Client: How does a binder grip a surface where greasy side chains lie among charged ones and backbone groups need hydrogen-bond partners? My target is a DUF4926 domain-containing protein from Undibacterium rugosum, and my binder is a nanobody.

Target sequence: MIYRMQFASDVIRDGMGLELIDESNTVVAEVFRNDSTHELVFSAFTENIPFIEIEKLVSVARHDLQTFEDGTVLPMKKE

Starting nanobody: QVQLQESGGGLVQPGGSLRLSCAASGRTISKVDVSWFRQAPGKEREFVATASAIGGNTFYADSVQGRFTVSRDNAKNTVYLQMNSLKPEDTAVYYCAIEGGRRGAEIEYYWGQGTQVTVSS

Backbone model:
């Protein structure tokens, strides 16, 4: 199975999603940055997604979705 | 309401290069991912590349990685696909697309009309 990623905004949920998409143009997982709650939420819509694809998804999301629309930054783990 | 217009296709010899353009109107593309797809005769439309609006990310199909480069010019509301080291198997109609929404998990795209790329000696 070959996967790709895409960012897509969602006005209703008030945020930005990073979508993991299969060859059928189906979203199998998403990291959603909720700009109202200041949370990143992971969702899986299918089973048995290869771990490496989840690793890639989370890595990109952590890097590029860590700042909310109001400028707030996702808290980092304290030392 | 969003319209996508591809251009820059043509006939080129193997090993040659082409630059495709995707001009958008009716919507500013500065905050949306723009993707390139292609469809060869008798085949299903397949993903080629995405110019992400976020973090400068670019995503490529394995078959074009290292040969194609996607870029964007937000001031011109345009995305480009630079195709180098072209092969006969790159022959297809090339489309740009923007996600218009989802039906469940299925993505609904807005498509351009396409531009023909033919790689032949």
């Amino acid at each position: 199975m070959i996967y790709r990623m895409q960012f897509a905004s969602d006005v209703i949920r008030d945020g930005m999603g990073l979508e993991l998409i299969d060859e059928s143009n189906t979203v199998v997982a998403e990291v959603f940055r909720n700009d109202s709650t200041h949370e990143l939420v992971f969702s899986a819509f299918t089973e048995n997604i290869p771990f490496i694809e989840i690793e890639k998804l989370v890595s990109v999301a952590r890097h590029d979705l860590q700042t909310f629309e109001d400028g707030t930054v996702l808290p980092m783990k304290k030392e | 309401q969003v319209q996508l217009q591809e251009s820059g296709g043509g006939l080129v010899q193997p090993g040659g290069s082409l630059r495709l353009s995707c001009a958008a109107s009716g919507r500013t593309i500065s905050k949306v991912d723009v993707s390139w797809f292609r469809q060869a005769p008798g085949k299903e439309r397949e993903f080629v590349a995405t110019a992400s609006a976020i973090g400068g990310n670019t995503f490529y199909a394995d078959s074009v990685q290292g040969r194609f480069t996607v870029s964007r010019d937000n001031a011109k509301n345009t995305v480009y696909l630079q195709m180098n080291s072209l092969k006969p198997e790159d022959t297809a109609v090339y489309y740009c697309a923007i996600e218009g929404g989802r039906r469940g998990a299925e993505i609904e795209y807005y498509w351009g009309q396409g531009t023909q790329v033919t790689v032949s000696s």

Consultant: It has to match that chemistry patch by patch. The target's strands present hydrophobic M5, F7, M16 and I21 alongside R4, Q6 and E19, while a loop supplies N25 and V27 and a helix supplies D64. All structures and binding effects here are predicted from modelled interfaces, not measured. Numbering runs sequentially along each chain, without an antibody scheme, and each candidate is compared with the parent sequence, the best design so far.

Client: Is the nanobody's N57D variant predicted to bind less well than the parent sequence?

Consultant: Yes, weaker binding is predicted. N57, in CDR2, hydrogen-bonds to target D64. Aspartate removes the amide donor and would set one negative charge against another, a likely reason for the loss, though the candidate has no reliable pose to confirm it.

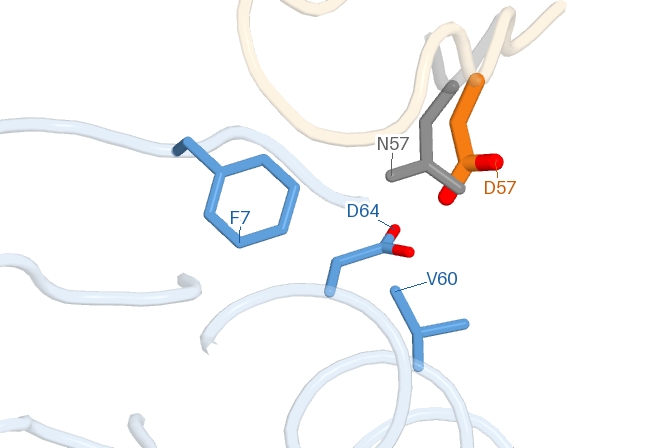
N57D near target F7, V60 and D64, with the old side chain gray, the new one orange and target residues blue. Dashes in these pictures mark polar contacts in a single prediction; the description keeps to bonds found in a majority of the models.

Client: Does E99L still hold onto the target as well as before?

Consultant: No, it is predicted to hold on far less well. E99, in CDR3, hydrogen-bonds to target Q6 despite lying near the like charge of target E19. Leucine cannot make that bond, which may matter more than relieving the repulsion. Its own contacts are uncertain.

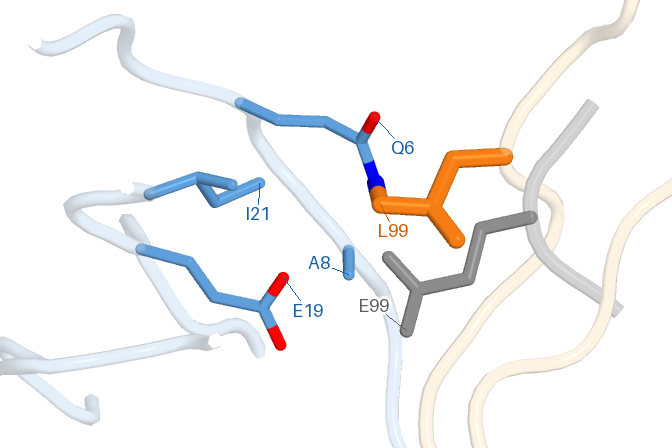
E99L with target Q6, A8, E19 and I21.

Client: After F59Y+R102D, is the nanobody expected to bind more or less avidly?

Consultant: Far less avidly, the predictions suggest, with no dependable pose. F59 in CDR2 rests against target M5, while R102 in CDR3 forms salt bridges with target E19 and E30. Aspartate would face those acids with the same charge, a plausible penalty, but the tyrosine's share cannot be separated.

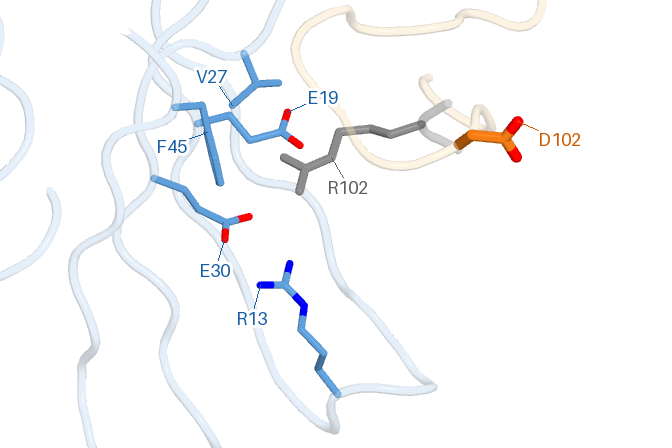
R102D, overlaid on the earlier pose, among target R13, E19, V27 and E30.

Client: Would you expect D33Y+F59W to weaken binding?

Consultant: Yes, much weaker binding is expected. D33, in CDR1, lies against target Q6 and F7 and hydrogen-bonds to the F7 backbone. Larger side chains here and beside target M5 may crowd the strand, although their placement is unresolved.

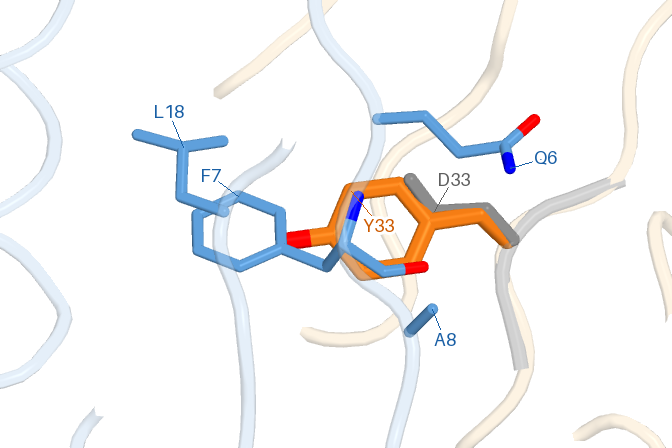
D33Y, overlaid on the earlier pose, beside target Q6, F7 and A8.

Client: Does E99R keep the parent sequence's grip?

Consultant: No, its predicted grip is far weaker, and no clear pose emerges. A positive charge near target E19 looks attractive, yet arginine fares badly, as leucine does. I infer that glutamate's fit and its hydrogen bond to target Q6 count for more than charge matching.

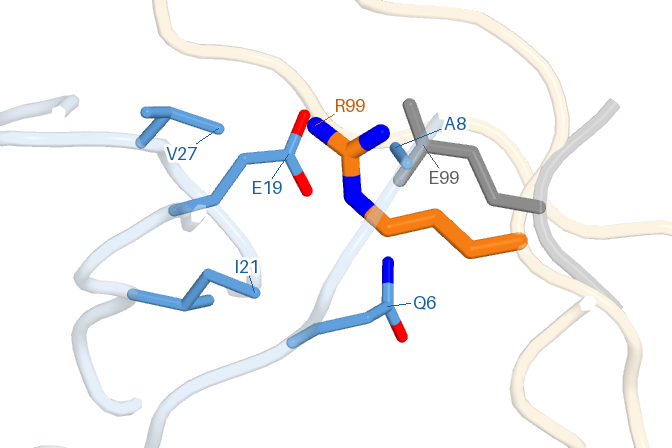
E99R, overlaid on the earlier pose, near target Q6, E19 and I21.

Client: With N57R+Y109D, is binding more or less avid?

Consultant: Much less avid, by prediction. Y109, in CDR3, hydrogen-bonds to target R4 and Q6 and leans on target N25, and aspartate probably lacks the reach to do all that. Arginine at 57 could in principle pair with target D64, but there is no trustworthy pose, and neither change can be blamed alone.

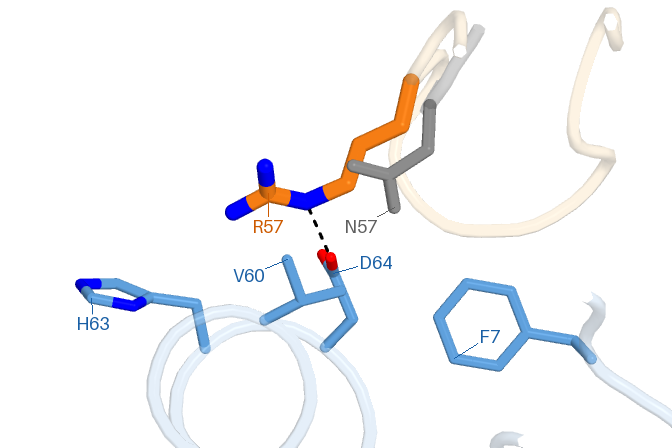
N57R beside target F7, V60, H63 and D64.

Client: Is weaker binding predicted for N57T?

Consultant: No, comparable binding is expected. Threonine keeps a hydrogen bond to target D64, adds another involving backbone, and touches target V60, as binder F59 now does too. A small neutral polar residue seems acceptable here, but the extra contacts bring no evident gain, so the parent sequence keeps N57.

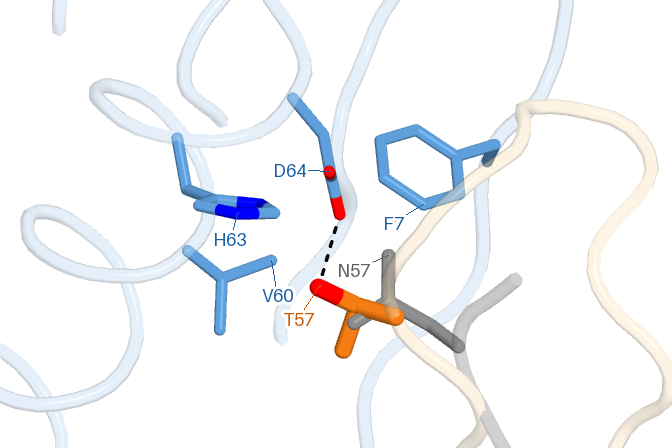
N57T with target F7, V60, H63 and D64.

Client: Does Y109G hold on as well as the parent sequence?

Consultant: No, its computed hold is far poorer, with no settled pose. Glycine removes the ring and hydroxyl that engage target R4, Q6 and N25, and may also loosen CDR3. As a lone change, it points directly to this tyrosine's importance.

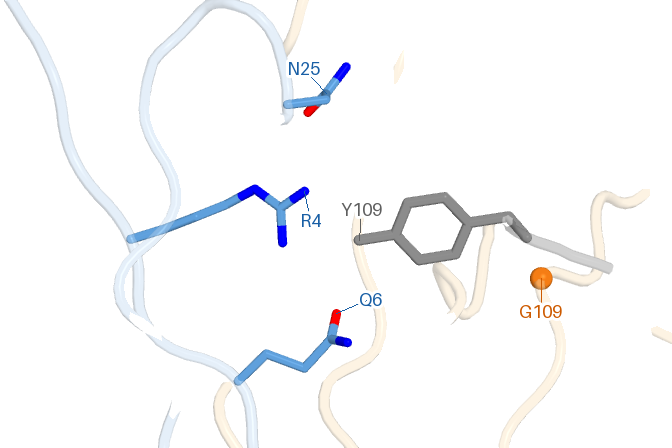
Y109G facing target R4, Q6 and N25.

Client: After S52L+F59P, is the target bound more or less avidly?

Consultant: Far less avidly, according to the modelling. S52, in CDR2, only grazes target F7, so leucine adds bulk at the edge of a contact. Proline removes the ring that meets target M5 and may distort the binder's backbone. Without a credible pose, either could be responsible.

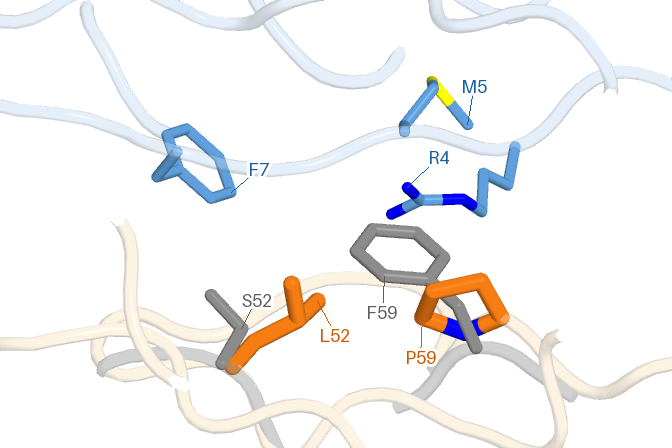
S52L+F59P, overlaid on the earlier pose, by target R4, M5 and F7.

Client: Is D33T+F59M predicted to bind less well?

Consultant: Yes, a large loss is expected. Threonine may not reproduce D33's hydrogen bond to the target F7 backbone, and methionine trades a flat ring for a flexible chain against target M5. Both explanations are tentative, since the new contacts cannot be placed.

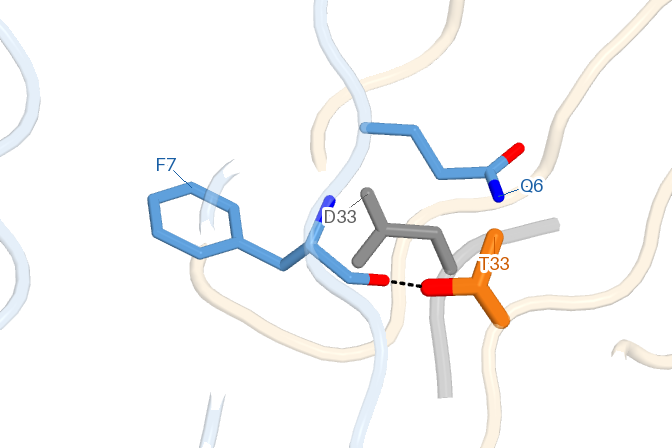
D33T next to target Q6 and F7.

Client: Does F59Y+Y109M hold on as well as before?

Consultant: No, it is predicted to hold far less well, in no definite orientation. Methionine lacks tyrosine's hydroxyl for bonding to target R4 and Q6. That fits the glycine result, although the hydroxyl added at binder position 59 may also contribute.

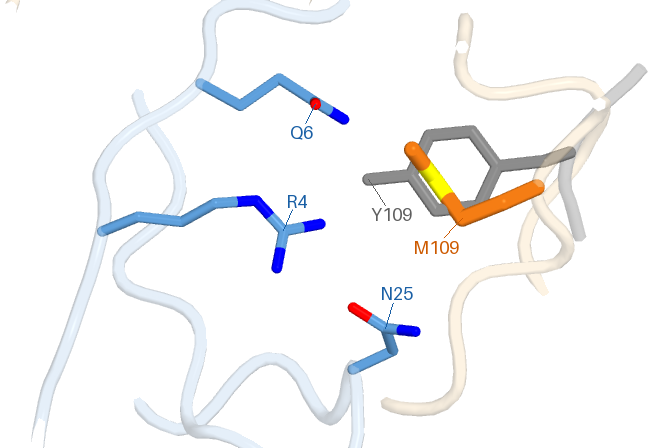
Y109M with target R4, Q6 and N25.

Client: Does S35H+I107Y make binding more or less avid?

Consultant: Far less avid in the predictions. S35, in CDR1, just brushes target Q6. I107, in CDR3, nestles against target I21 and V27 while its backbone pairs with that of target N25. Both replacements are bulkier and may not fit, but no reliable pose shows where they go.

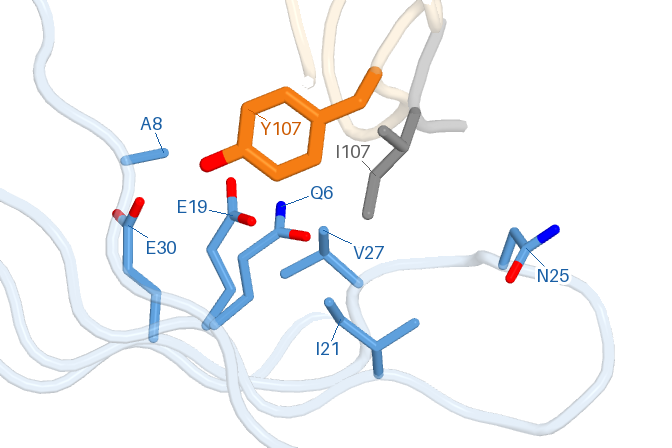
I107Y, overlaid on the earlier pose, near target I21, N25 and V27.

Client: Would A105R+E106I be expected to bind less well?

Consultant: No, better binding is predicted. In CDR3, R105 keeps alanine's backbone hydrogen bond and packing with target V27 and also reaches target F45. Arginine's long chain and flat tip can suit an aromatic neighbour. E106 skims target N25, whereas I106 skims target S24, N25 and T26, and framework F37 gains contact with target R4. The credit belongs to the pair, which enters the parent sequence.

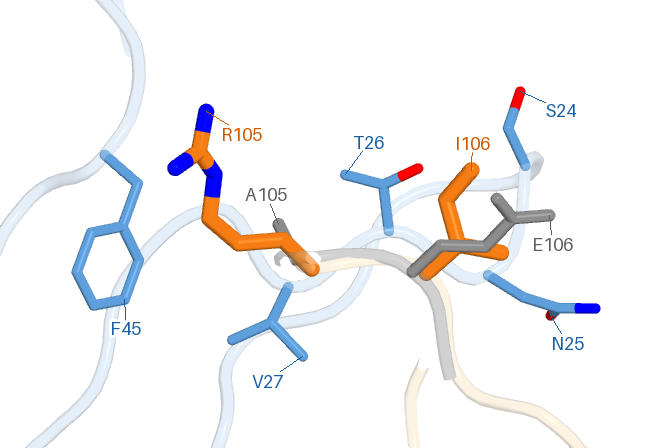
A105R+E106I alongside target S24, N25, T26, V27 and F45.

Client: Does adding I54W preserve that hold?

Consultant: Yes, and the predicted hold is even better. In this parent sequence, I54 of CDR2 contacts target F7 and M16. Tryptophan keeps both and extends to target D64 and L65, so its broad ring probably covers this largely hydrophobic patch more fully. W54 is carried forward.

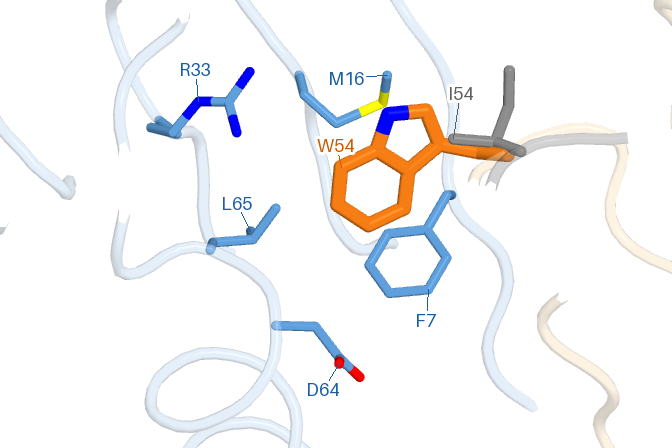
I54W, with the old binder overlaid on the new pose, among target F7, M16, D64 and L65.

Client: After R103S, is the nanobody expected to bind more or less avidly?

Consultant: Apparently neither; predicted binding looks unchanged. Neither arginine nor serine makes a lasting target contact from this CDR3 position, which probably explains the indifference. The parent sequence retains R103.

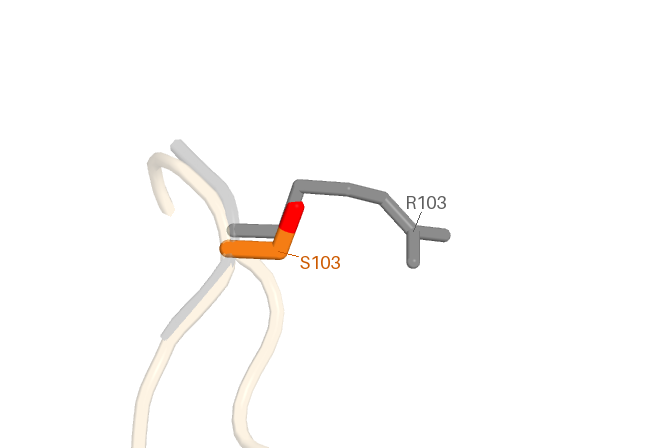
R103S, with no target residue near enough to be drawn.

Client: Would you anticipate a loss with D33E+S52L?

Consultant: Yes, far weaker binding is predicted. In the current parent sequence, D33 only lightly touches target Q6 and F7, and S52 grazes that same F7. E33 hydrogen-bonds to its backbone and L52 packs against it. These look like gains, so the contacts do not explain the result.

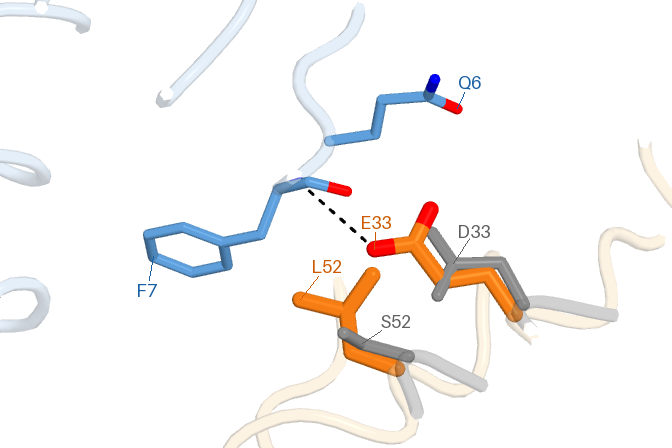
D33E+S52L beside target Q6 and F7.

Client: Does R102P+I107G still hold the target as well?

Consultant: No, the modelled hold is far weaker, with no convincing pose. Proline cannot form R102's salt bridge to target E19, and glycine has no side chain to cover target I21 and V27. Either loss could matter, as could an altered CDR3 shape.

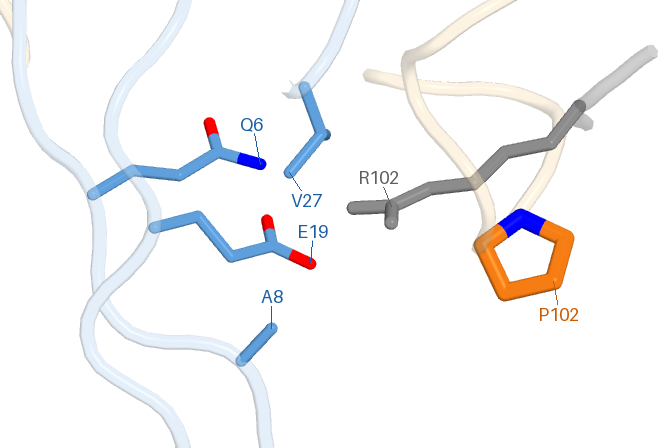
R102P, overlaid on the earlier pose, near target Q6, A8, E19 and V27.

Client: After N57S+R105P, is binding more or less avid?

Consultant: Far less avid, as computed. N57 now rests on target F7, whereas serine finds no steady partner. P105 keeps the backbone bond to target V27 and meets target T26, but gives up arginine's packing on target V27 and F45. Binder F37, F59 and I106 lose contact with target R4, F7 and T26 respectively, though binder D33 re-engages target Q6 and F7. The lost packing plausibly outweighs the gains, but the two changes cannot be disentangled.

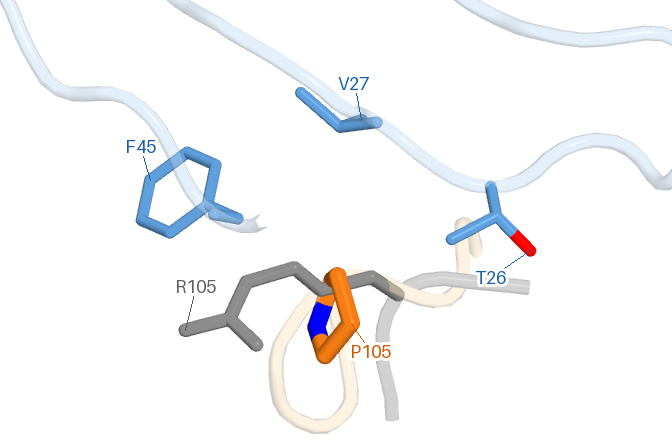
R105P with target T26, V27 and F45.

Client: Which design comes out best overall?

Consultant: The one carrying I54W+A105R+E106I. It is predicted to bind far better than the starting nanobody, with moderate confidence in its modelled interface.

Its sequence is: QVQLQESGGGLVQPGGSLRLSCAASGRTISKVDVSWFRQAPGKEREFVATASAWGGNTFYADSVQGRFTVSRDNAKNTVYLQMNSLKPEDTAVYYCAIEGGRRGRIIEYYWGQGTQVTVSS

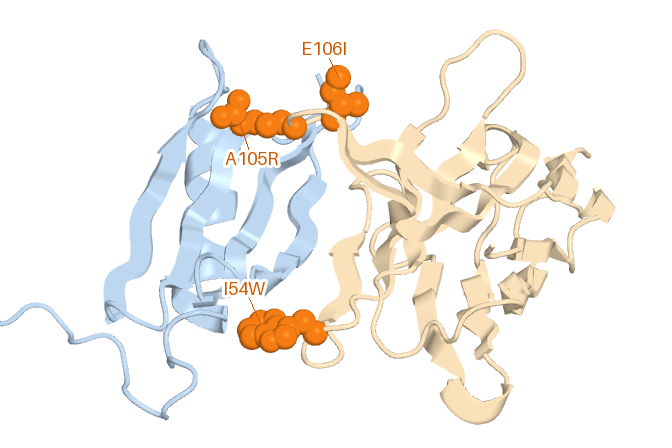
The whole final complex, with the target pale blue, the binder pale orange and the side chains of I54W+A105R+E106I as orange spheres.

Client: So what does this target want from a binder?

Consultant: The predictions favor broad packing held in place by specific polar contacts. In CDR2, that means a large aromatic at 54 over target F7, M16 and L65, a neutral polar residue such as asparagine or threonine at 57, and F59 against target M5 and F7. Framework F37 and F47 pack against target R4.

In CDR3, they favor a positive residue at 102 for target E19, the R105 and I106 pair by target F45, V27 and T26, a branched hydrophobic residue at 107 for target I21 and V27, and tyrosine at 109 for target R4 and N25. The backbone at 105 and 107 bonds to the target's loop, while position 103 tolerates serine.

They argue against aspartate at binder position 57, stripping away Y109, or replacing E99 with leucine or arginine, even though E99 is not among the final design's main contacts. Changes at binder 33, 35, 52, 59, 102 and 107, and proline at 105, fare badly but appear only as members of pairs, so those warnings are less specific. Extra contacts alone do not ensure better predicted binding.